Our target is a HEPN domain-containing protein from a Candidatus Bathyarchaeota archaeon.

Its sequence is: MAVNDKISKALKSAINHLENSISTLKNKDENSFADAVWHVAAELEYALFLFSVTLQNEKDKSGWRINPKRKKYEVGQTLVTVQNLLNEAEKHMESKKLLDAYKKTYIARHHILKVQEDLAKKKREALKKKAGKAKK

The starting binder, a nanobody numbered sequentially along its chain, is: QVQLQESGGGLVQAGGSLRLSCAASGSTSNIETMGWYRQAPGKQRELVAHSGRFAGGFYADSVKGRFTISRDNAKNTVYLQMNSLKPEDTAVYYCNAESFSDDDDFYMYWGQGTQVTVSS

Here is the predicted structure of the unmutated complex.
Amino acid sequence: MAVNDKISKALKSAINHLENSISTLKNKDENSFADAVWHVAAELEYALFLFSVTLQNEKDKSGWRINPKRKKYEVGQTLVTVQNLLNEAEKHMESKKLLDAYKKTYIARHHILKVQEDLAKKKREALKKKAGKAKK
Amino acid sequence: QVQLQESGGGLVQAGGSLRLSCAASGSTSNIETMGWYRQAPGKQRELVAHSGRFAGGFYADSVKGRFTISRDNAKNTVYLQMNSLKPEDTAVYYCNAESFSDDDDFYMYWGQGTQVTVSS
């Protein structure tokens, strides 16, 4: 399988997992949501690795603005943002604009990492509450 | 500003193992990706492995199954366990980190490199 086909397959898989994350978020199924987000992240990391191998040239990413409006973190809007970015990346792959697809995928991964960071923070806070109750 | 320091390189016989370490210091709270590249004499630098903050490791086909990347986010350190080393693994190995500023500007940082030499 050509590397570009592997990238496109990874992007499609990430989009499918992203749809699951949106659904599980609406259903308030926290374990399934965390699992879906993890799969999105894994597919995006794989795609970005393949992009890096295929492009081979180190591209200066200075000037890449990830959150130019500096929007406050909100999980639902963040997932919609990722969805739009990945749809754009797929369109760029279809047009053989590999660098543009890479940029969109990279930004999408950044936003997914913010979701994962929020989930990790909530897990740590939950563990502290359990520890406090256990000592009472 | 992030500074990267590699260690663990050296001379090893074919079939042997080495473990590379890369410690990040400075403004490390926003590091998202850490990884390893290598450059053999006369060749372009190539990606060997990378690890995202929360995802597992990904590898170039030439090292898959022999190398393992791992990451300690609390120490801002990335490791490369290199097993079943071959002469073609001989290269300078560079640590890489990708991060964003508080303003979400992208930065990429490189270490000075550590030499790995695999004798036949």
């Amino acid at each position: 399988m050509a590397v570009n086909d592997k990238i496109s397959k990874a992007l499609k898989s990430a989009i499918n997992h992203l749809e699951n994350s949106i659904s599980t978020l609406k259903n308030k199924d926290e374990n399934s949501f965390a699992d879906a987000v993890w799969h999105v992240a894994a597919e995006l990391e794989y795609a970005l690795f393949l992009f890096s191998v295929t492009l081979q040239n180190e591209k200066d990413k200075s000037g890449w603005r990830i959150n130019p409006k500096r929007k406050k973190y909100e999980v639902g809007q963040t997932l919609v943002t990722v969805q739009n970015l990945l749809n754009e990346a797929e369109k760029h792959m279809e047009s053989k604009k590999l660098l543009d697809a890479y940029k969109k995928t990279y930004i999408a991964r950044h936003h997914i990492l913010k979701v994962q960071e929020d989930l990790a923070k909530k897990k740590r806070e939950a563990l502290k509450k359990k520890a406090g109750k256990a000592k009472k | 500003q992030v500074q990267l320091q590699e260690s663990g390189g050296g001379l090893v016989q074919a079939g042997g193992s080495l473990r590379l370490s890369c410690a990040a210091s400075g403004s490390t709270s926003n590091i998202e990706t850490m990884g390893w590249y290598r450059q053999a004499p006369g060749k372009q630098r190539e990606l060997v492995a990378h690890s995202g903050r929360f995802a597992g490791g990904f590898y170039a086909d030439s090292v898959k199954g022999r190398f393992t990347i791992s990451r300690d986010n609390a120490k801002n350190t990335v490791y490369l366990q290199m097993n079943s080393l071959k002469p073609e693994d001989t290269a300078v190995y560079y640590c890489n980190a990708e991060s964003f500023s508080d303003d979400d500007d992208f930065y990429m940082y490189w270490g000075q490199g550590t030499q790995v030499t695999v004798s036949s």

Every structure and binding effect here is a computed estimate that only experiments could confirm.

We begin with F54R+D103I. In the binder's CDR2, Phe54 rests against the target's Gln116 and Glu117, while Asp103 in CDR3 makes a backbone hydrogen bond to target Arg65 and a salt bridge with Arg70. As a variant of the starting design, this mutant is predicted to be about equally effective. Both new side chains only graze the target, but the framework's Leu47 gains a backbone hydrogen bond to target Gln56, which may compensate. The starting sequence remains our working design.

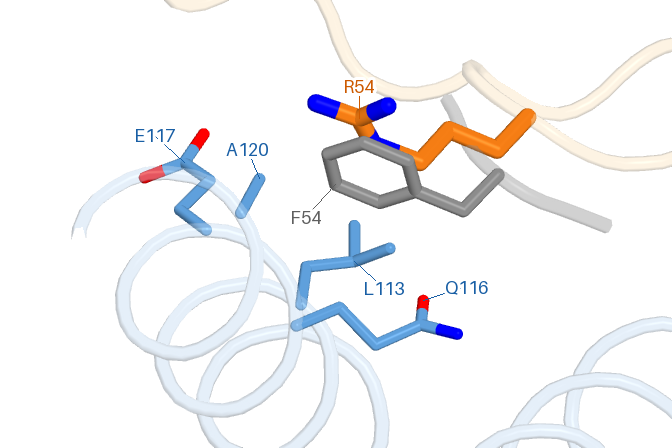
F54R is shown near target Leu113, Gln116, Glu117 and Ala120, with the old side chain gray, the new one orange and the target's residues blue. Here and below, any dashes link polar atoms that lie close in one sampled model; some don't hold up in repeat predictions, and the text doesn't count them.

Next is E32N+G52P+F58N. Glu32 in CDR1 hydrogen-bonds to target His110 and touches Leu113. In CDR2, Gly52 skims target Glu45, and Phe58 covers Glu45, Tyr46 and Phe49. If tested, this mutant should bind better than the working design. Asn32 keeps target Leu113, Asn58 keeps Tyr46 and Phe49, and Pro52 settles against Glu45. Salt bridges also appear from binder Glu98 to target Arg109 and from binder Asp104 to target Lys114. Proline may brace the loop, though we cannot divide the credit. All three replacements carry forward.

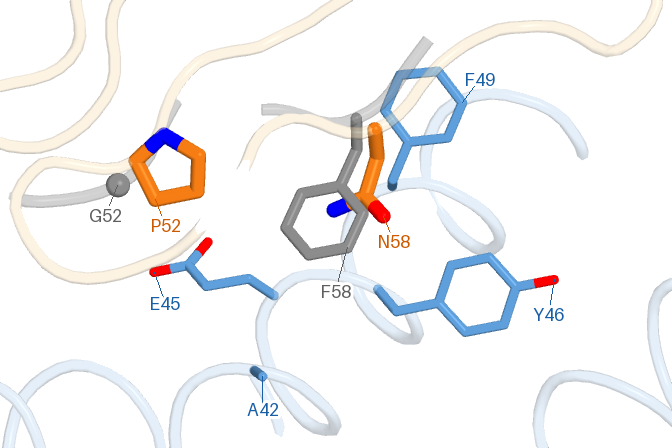
F58N and G52P are shown with target Ala42, Glu45, Tyr46 and Phe49.

In A55P+Y59R+F100Y, the CDR2 residues Ala55 and Tyr59 start with only glancing contacts, and CDR3's Phe100 leans on target His110. Relative to the working design, these replacements make a far poorer binder in the prediction. Arg59 forms a salt bridge with target Glu43 and touches Tyr46, and Tyr100 adds target Ile66, but binder Asn58 loses Tyr46 and Phe49. A reshaped CDR2 may cost more than the new contacts repay, and we leave this mutant behind.

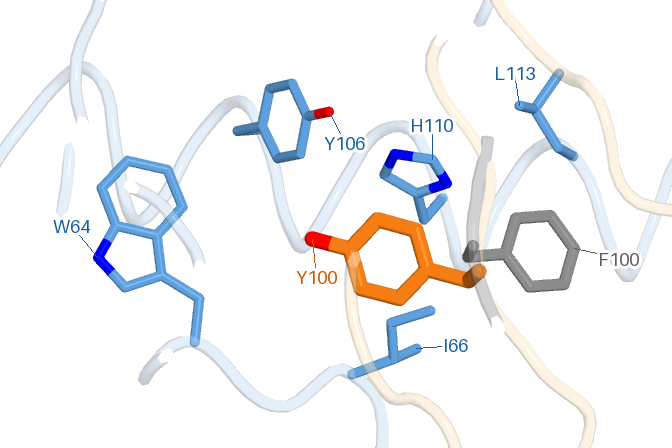
F100Y is shown among target Trp64, Ile66, Tyr106, His110 and Leu113.

D102E lengthens a CDR3 side chain that has no lasting contact with the target. For this variant, we'd expect stronger binding than the working design's. Glu102 keeps the negative charge and also stays clear of the target, so the contacts don't explain the gain. It joins the working design.

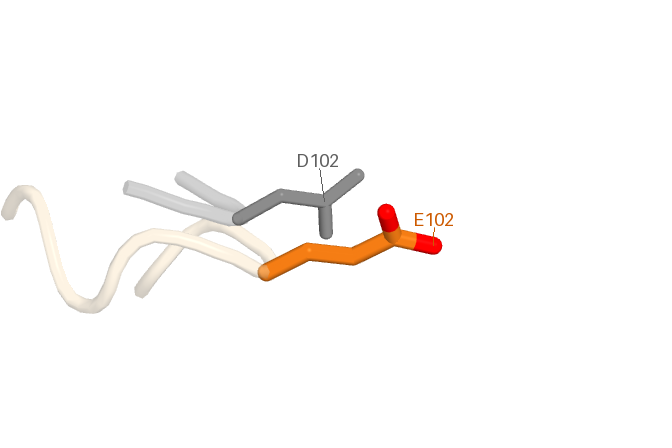
D102E is shown with no target residue close enough to draw.

Two positions along comes D104W. Asp104 touches target Ile66 and pairs with Lys114. The binder carrying tryptophan here is predicted to underperform the working design. Trp104 finds no stable contact, suggesting that a large, uncharged ring is a poor substitute for the small acid. We keep aspartate.

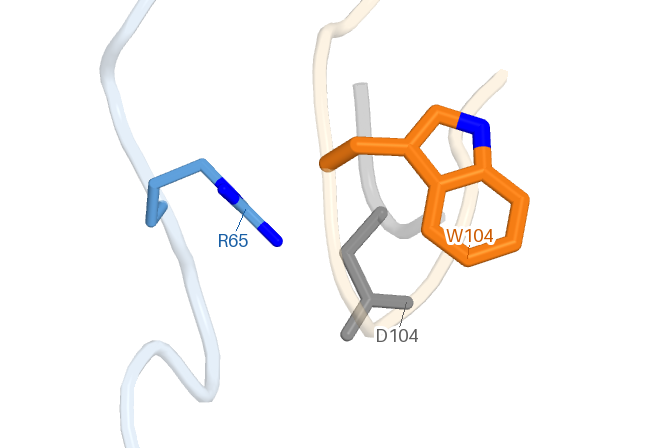
D104W is shown near target Arg65, with the old binder laid onto the new pose.

Consider G57T+S101T+D105E. Gly57 in CDR2 and Ser101 in CDR3 have no regular partner, while Asp105 forms a salt bridge with target Arg65. The computed affinity is neither clearly raised nor lowered. The threonines stay off the target, and Glu105 gives up the bridge and just brushes target Trp64. Binder Phe100 gains target Ile66 and Tyr106 as binder Phe106 loses Ile66, so the changes may cancel. The working design stands.

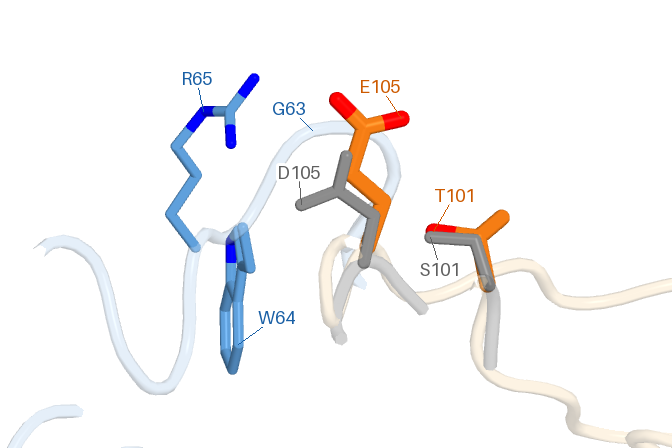
D105E and S101T are shown with target Gly63, Trp64 and Arg65.

E98G+F106W alters both sides of CDR3. Glu98 hydrogen-bonds to target Tyr106 and pairs with Arg109, and the binder's Phe106 nestles against target Ile66, Tyr106 and His110. As a variant of the working design, this is predicted to be a much weaker binder. No reliable bound arrangement emerges, so we cannot assign new contacts. Losing the acid, enlarging the ring, or both could be responsible, and neither replacement stays.

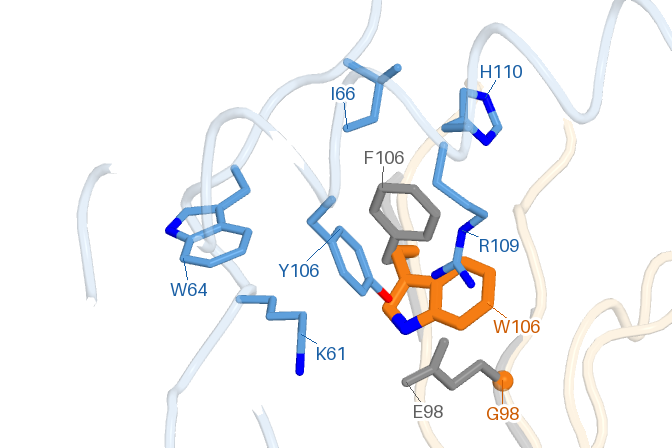
F106W and E98G are laid onto the earlier design's pose, near target Lys61, Ile66, Tyr106, Arg109 and His110.

Now take P52L+A55P+D103E. Pro52 sits against target Glu45, Ala55 skims Trp38, Ala42 and Glu45, and Asp103 pairs with Arg70. In a binding test, this mutant should fall far behind the working design. Leu52 still reaches target Glu45, Pro55 has no partner, and Glu103 trades its salt bridge for a backbone hydrogen bond to target Arg65. The binder shifts, and its Phe54 loses target Gln116 and Glu117. Moving the proline plausibly distorts CDR2, and we discard the set.

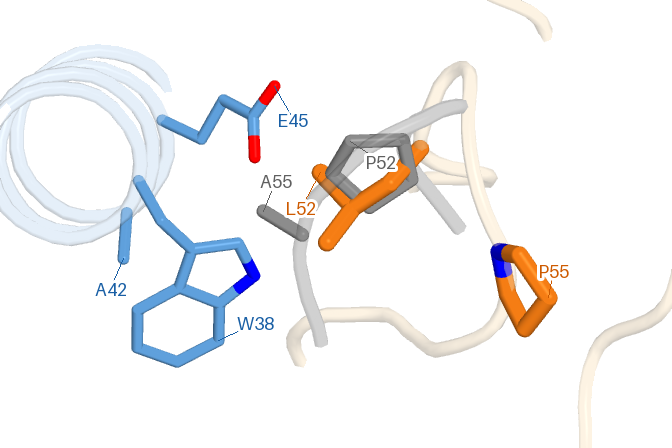
P52L and A55P are shown with target Trp38, Ala42 and Glu45.

P52A changes only the proline that sits against target Glu45. Relative to the working design, it makes the modelled binder far poorer. Ala52 still touches that glutamate, but binder His50 no longer does. In CDR3, Glu98 loses its packing against target Tyr106 and Phe106 loses target Ile66. Such scattered losses suggest that proline's ring, which restricts the backbone, helps seat the whole binder. Pro52 stays.

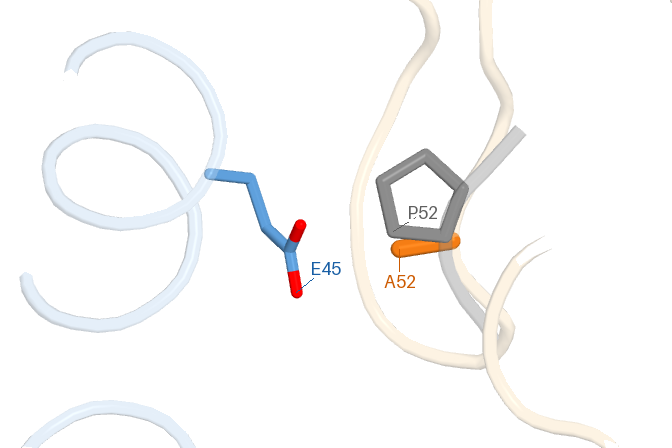
P52A is shown beside target Glu45.

In G56V+D105E+M108S, CDR2's Gly56 starts without a steady partner, Asp105 pairs with target Arg65, and CDR3's Met108 grazes Lys61. For this variant, we'd expect binding to be stronger than the working design's. Val56 now lies against target Trp38, while Glu105 and Ser108 hold no persistent contact. A branched hydrophobic side chain suits a tryptophan ring, making valine a plausible contributor, though it is not isolated here. We adopt all three.

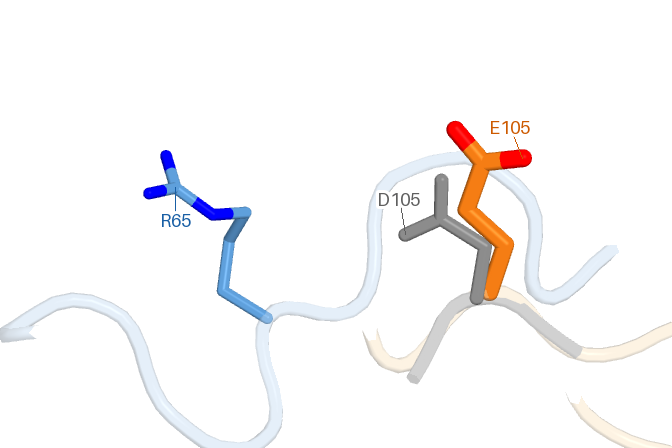
D105E is shown beside target Arg65.

We turn to N58D+F100L+D104W. Asn58 touches target Tyr46 and Phe49, and Phe100 touches His110. Asp104 contacts target Ile66, the backbone of Asn67 and the charge of Lys114. The binder with these replacements is predicted to underperform the working design badly. Asp58 retains only target Phe49, while Leu100 and Trp104 spread over the surface around target Ile66 and His110. The pose moves, and binder Arg53 loses its salt bridge with target Glu117. Local gains apparently come at the expense of the overall fit, so we pass.

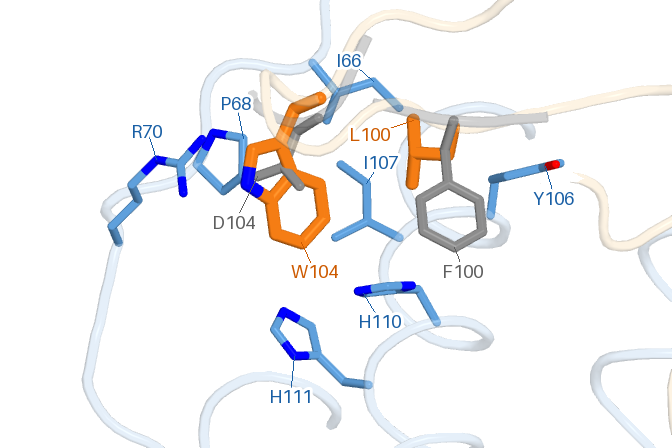
D104W and F100L are shown near target Ile66, Pro68, Tyr106 and His110, with the old binder laid onto the new pose.

D104Y on its own replaces the aspartate that engages target Ile66, Asn67 and Lys114. Predicted affinity drops sharply relative to the working design. Tyr104 lies against target Ile66 and Asn67, but the hydrogen bond and salt bridge are gone. As with tryptophan, aromatic bulk seems unable to replace a compact acid, and Asp104 remains.

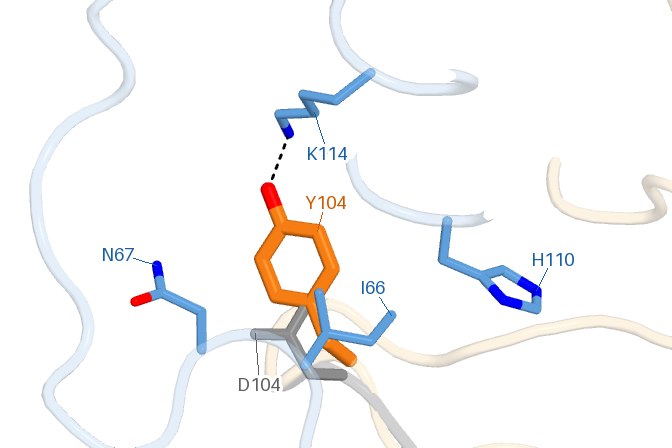
D104Y is shown with target Ile66, Asn67, His110 and Lys114.

Next comes F54L+Y59P+F106Y. Phe54 covers target Leu113, Gln116 and Glu117, Tyr59 skims Phe49, and the binder's Phe106 contacts target Lys61, Ile66, Tyr106 and His110. As a variant of the working design, this is a far weaker binder by our estimate. The pose shifts: Leu54 merely brushes target Leu113, Pro59 stays marginal, and the new tyrosine keeps only target Tyr106. Reduced packing in both loops is a likely cause, although any of the replacements could drive the shift. None is kept.

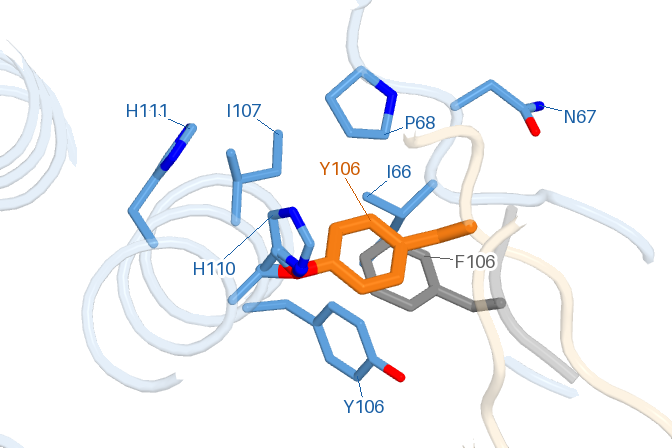
F106Y is shown near target Ile66, Asn67, Pro68, Tyr106 and His110.

With A55I+N58Y+F100Q, we replace an alanine that skims the target helix around Ala42, an asparagine against target Tyr46 and Phe49, and a phenylalanine against target His110. If tested for binding, this mutant should trail the working design by a wide margin. Ile55 gains packing with target Trp38, Ala42 and Glu45, and Tyr58 hydrogen-bonds to the backbone of target Ala42. Yet Gln100 leaves target His110 for Ile66, and binder Asp104 loses target Lys114. Extra bulk in CDR2 or the missing ring in CDR3 may unsettle the fit. We keep the working design.

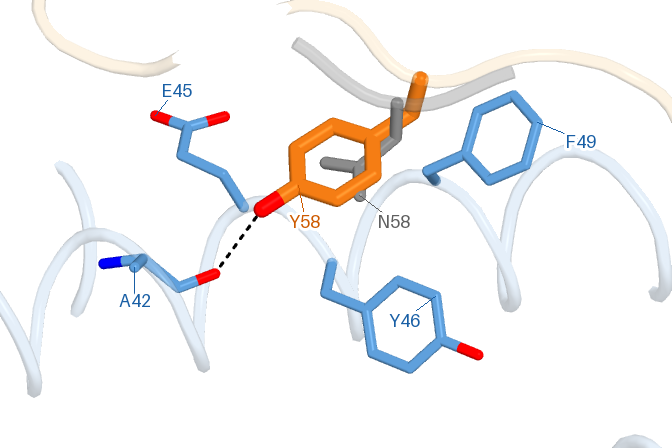
N58Y is shown with target Ala42, Glu45, Tyr46 and Phe49.

V56G+S108M restores two starting residues while leaving Glu105 in place. Val56 touches target Trp38, and Ser108 has no steady partner. Relative to the working design, this makes a poorer binder in the calculation. Gly56 loses the tryptophan, and Met108 only grazes target Lys61. So the pair of Val56 and Ser108 matters, probably through valine's hydrophobic contact, and both stay.

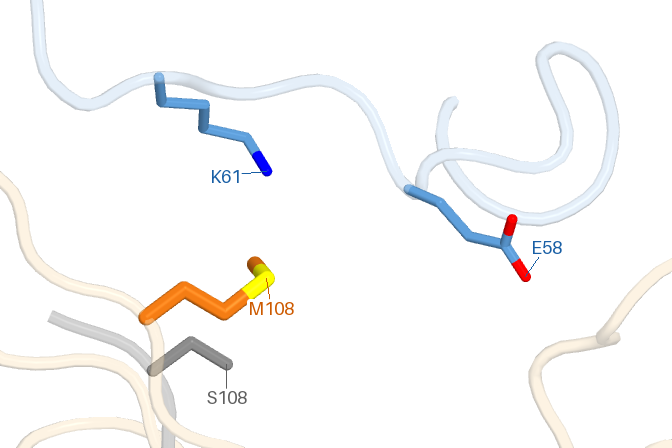
S108M is shown with target Glu58 and Lys61.

P52G+E98Q replaces the proline against target Glu45 and the glutamate that engages target Tyr106 and Arg109. For this variant, we'd expect much weaker binding than the working design's. Gly52 hardly reaches target Glu45, and Gln98 keeps the hydrogen bond to Tyr106 but cannot form the salt bridge. A looser CDR2 would fit the alanine result, so we cannot tell what the lost charge costs by itself. We drop both.

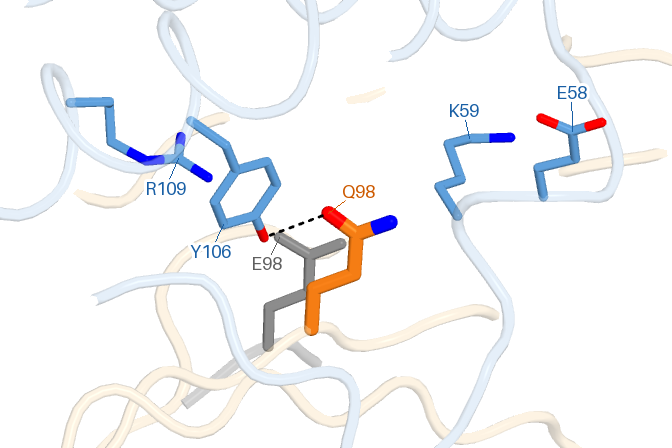
E98Q is shown with target Glu58, Lys59, Tyr106 and Arg109.

Now we have T33I+Y107V. Thr33 in CDR1 lightly touches target Glu45 and Arg109, and Tyr107 in CDR3 has no consistent contact. The binder carrying this pair is predicted to outperform the working design. Ile33 lies against target Arg109, while Val107 stays off the target. Binder Asn32 moves from target Leu113 to Tyr106, and binder Glu98 switches from target Arg109 to Lys61. Isoleucine may suit the hydrocarbon stretch of the arginine, though valine could contribute indirectly. Both carry forward.

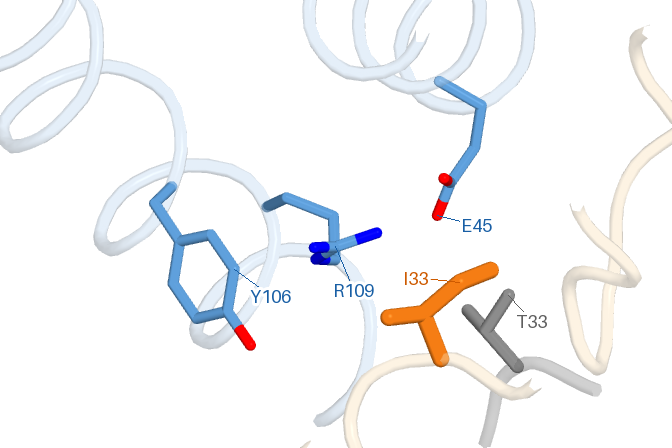
T33I is shown with target Glu45, Tyr106 and Arg109.

Consider N58K+Y59M+E102D. Asn58 touches target Tyr46 and Phe49, Tyr59 skims Phe49, and Glu102 has no regular partner. Relative to the working design, the computed affinity is greatly lowered. Lys58 loses target Tyr46, Met59 remains peripheral, and Asp102 just brushes target Arg70. Lysine may sit poorly on the aromatic patch, but this mutant also undoes the favorable D102E, so the blame is uncertain. The working design is unchanged.

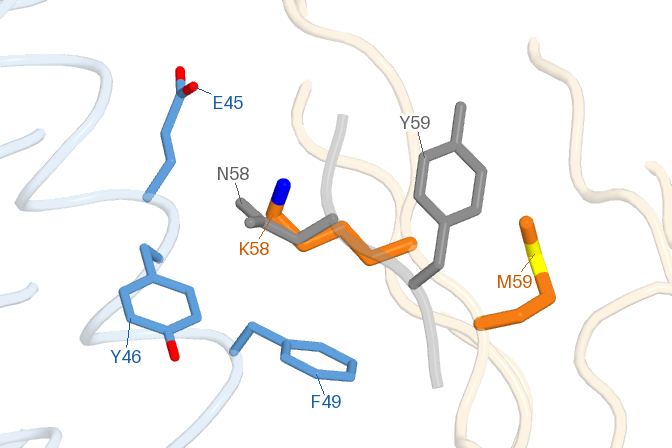
N58K and Y59M are shown with target Glu45, Tyr46 and Phe49.

The best design overall therefore carries E32N+T33I+G52P+G56V+F58N+D102E+D105E+Y107V+M108S. It has a confidently modelled interface and is predicted to bind far better than the starting nanobody.

Its sequence is: QVQLQESGGGLVQAGGSLRLSCAASGSTSNINIMGWYRQAPGKQRELVAHSPRFAVGNYADSVKGRFTISRDNAKNTVYLQMNSLKPEDTAVYYCNAESFSEDDEFVSYWGQGTQVTVSS

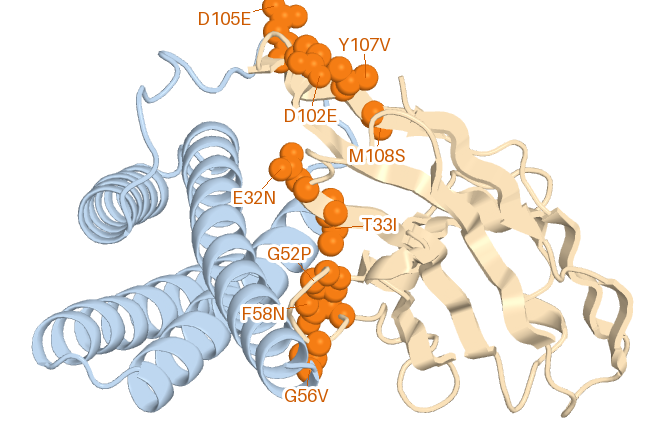
The whole final complex is shown with the target pale blue, the binder pale orange and the side chains that differ from the start as orange spheres.

So what does this target want? Along its helix from Trp38 to Phe49, the predictions favor proline at binder position 52 against target Glu45, with small Ala55 beside target Ala41 and hydrophobic Val56 against target Trp38. Binder Leu47, His50 and a compact, neutral Asn58 gather around target Phe49.

Along the target helix from Tyr106 to Ala120, they favor polar Asn32 hydrogen-bonding to Tyr106 and His110, hydrophobic Ile33 against Arg109, and positive Arg53 opposite Glu117. Binder Phe54 covers target Gln116, Glu117 and Ala120, although one mutant with arginine there came out level.

In CDR3, they favor phenylalanines at 100 and 106 around the target's Tyr106, and acidic residues facing the target loop from Lys61 to Ile66. In the final model, binder Glu98 pairs with target Lys61, Glu105 pairs with target Arg65, and Asp104 holds target Ile66 through packing and a backbone hydrogen bond. Glutamate is also preferred at binder position 102, for reasons the contacts don't reveal.

The clearest things to avoid, each tried alone, are alanine in place of the binder's Pro52 and a large aromatic in place of its Asp104. Replacing binder Glu98, Phe100 or Phe106, or putting proline at 55 or a charge at 58, also goes with much weaker predicted binding, though only in combinations. Added contacts are not enough when the rest of the interface slips.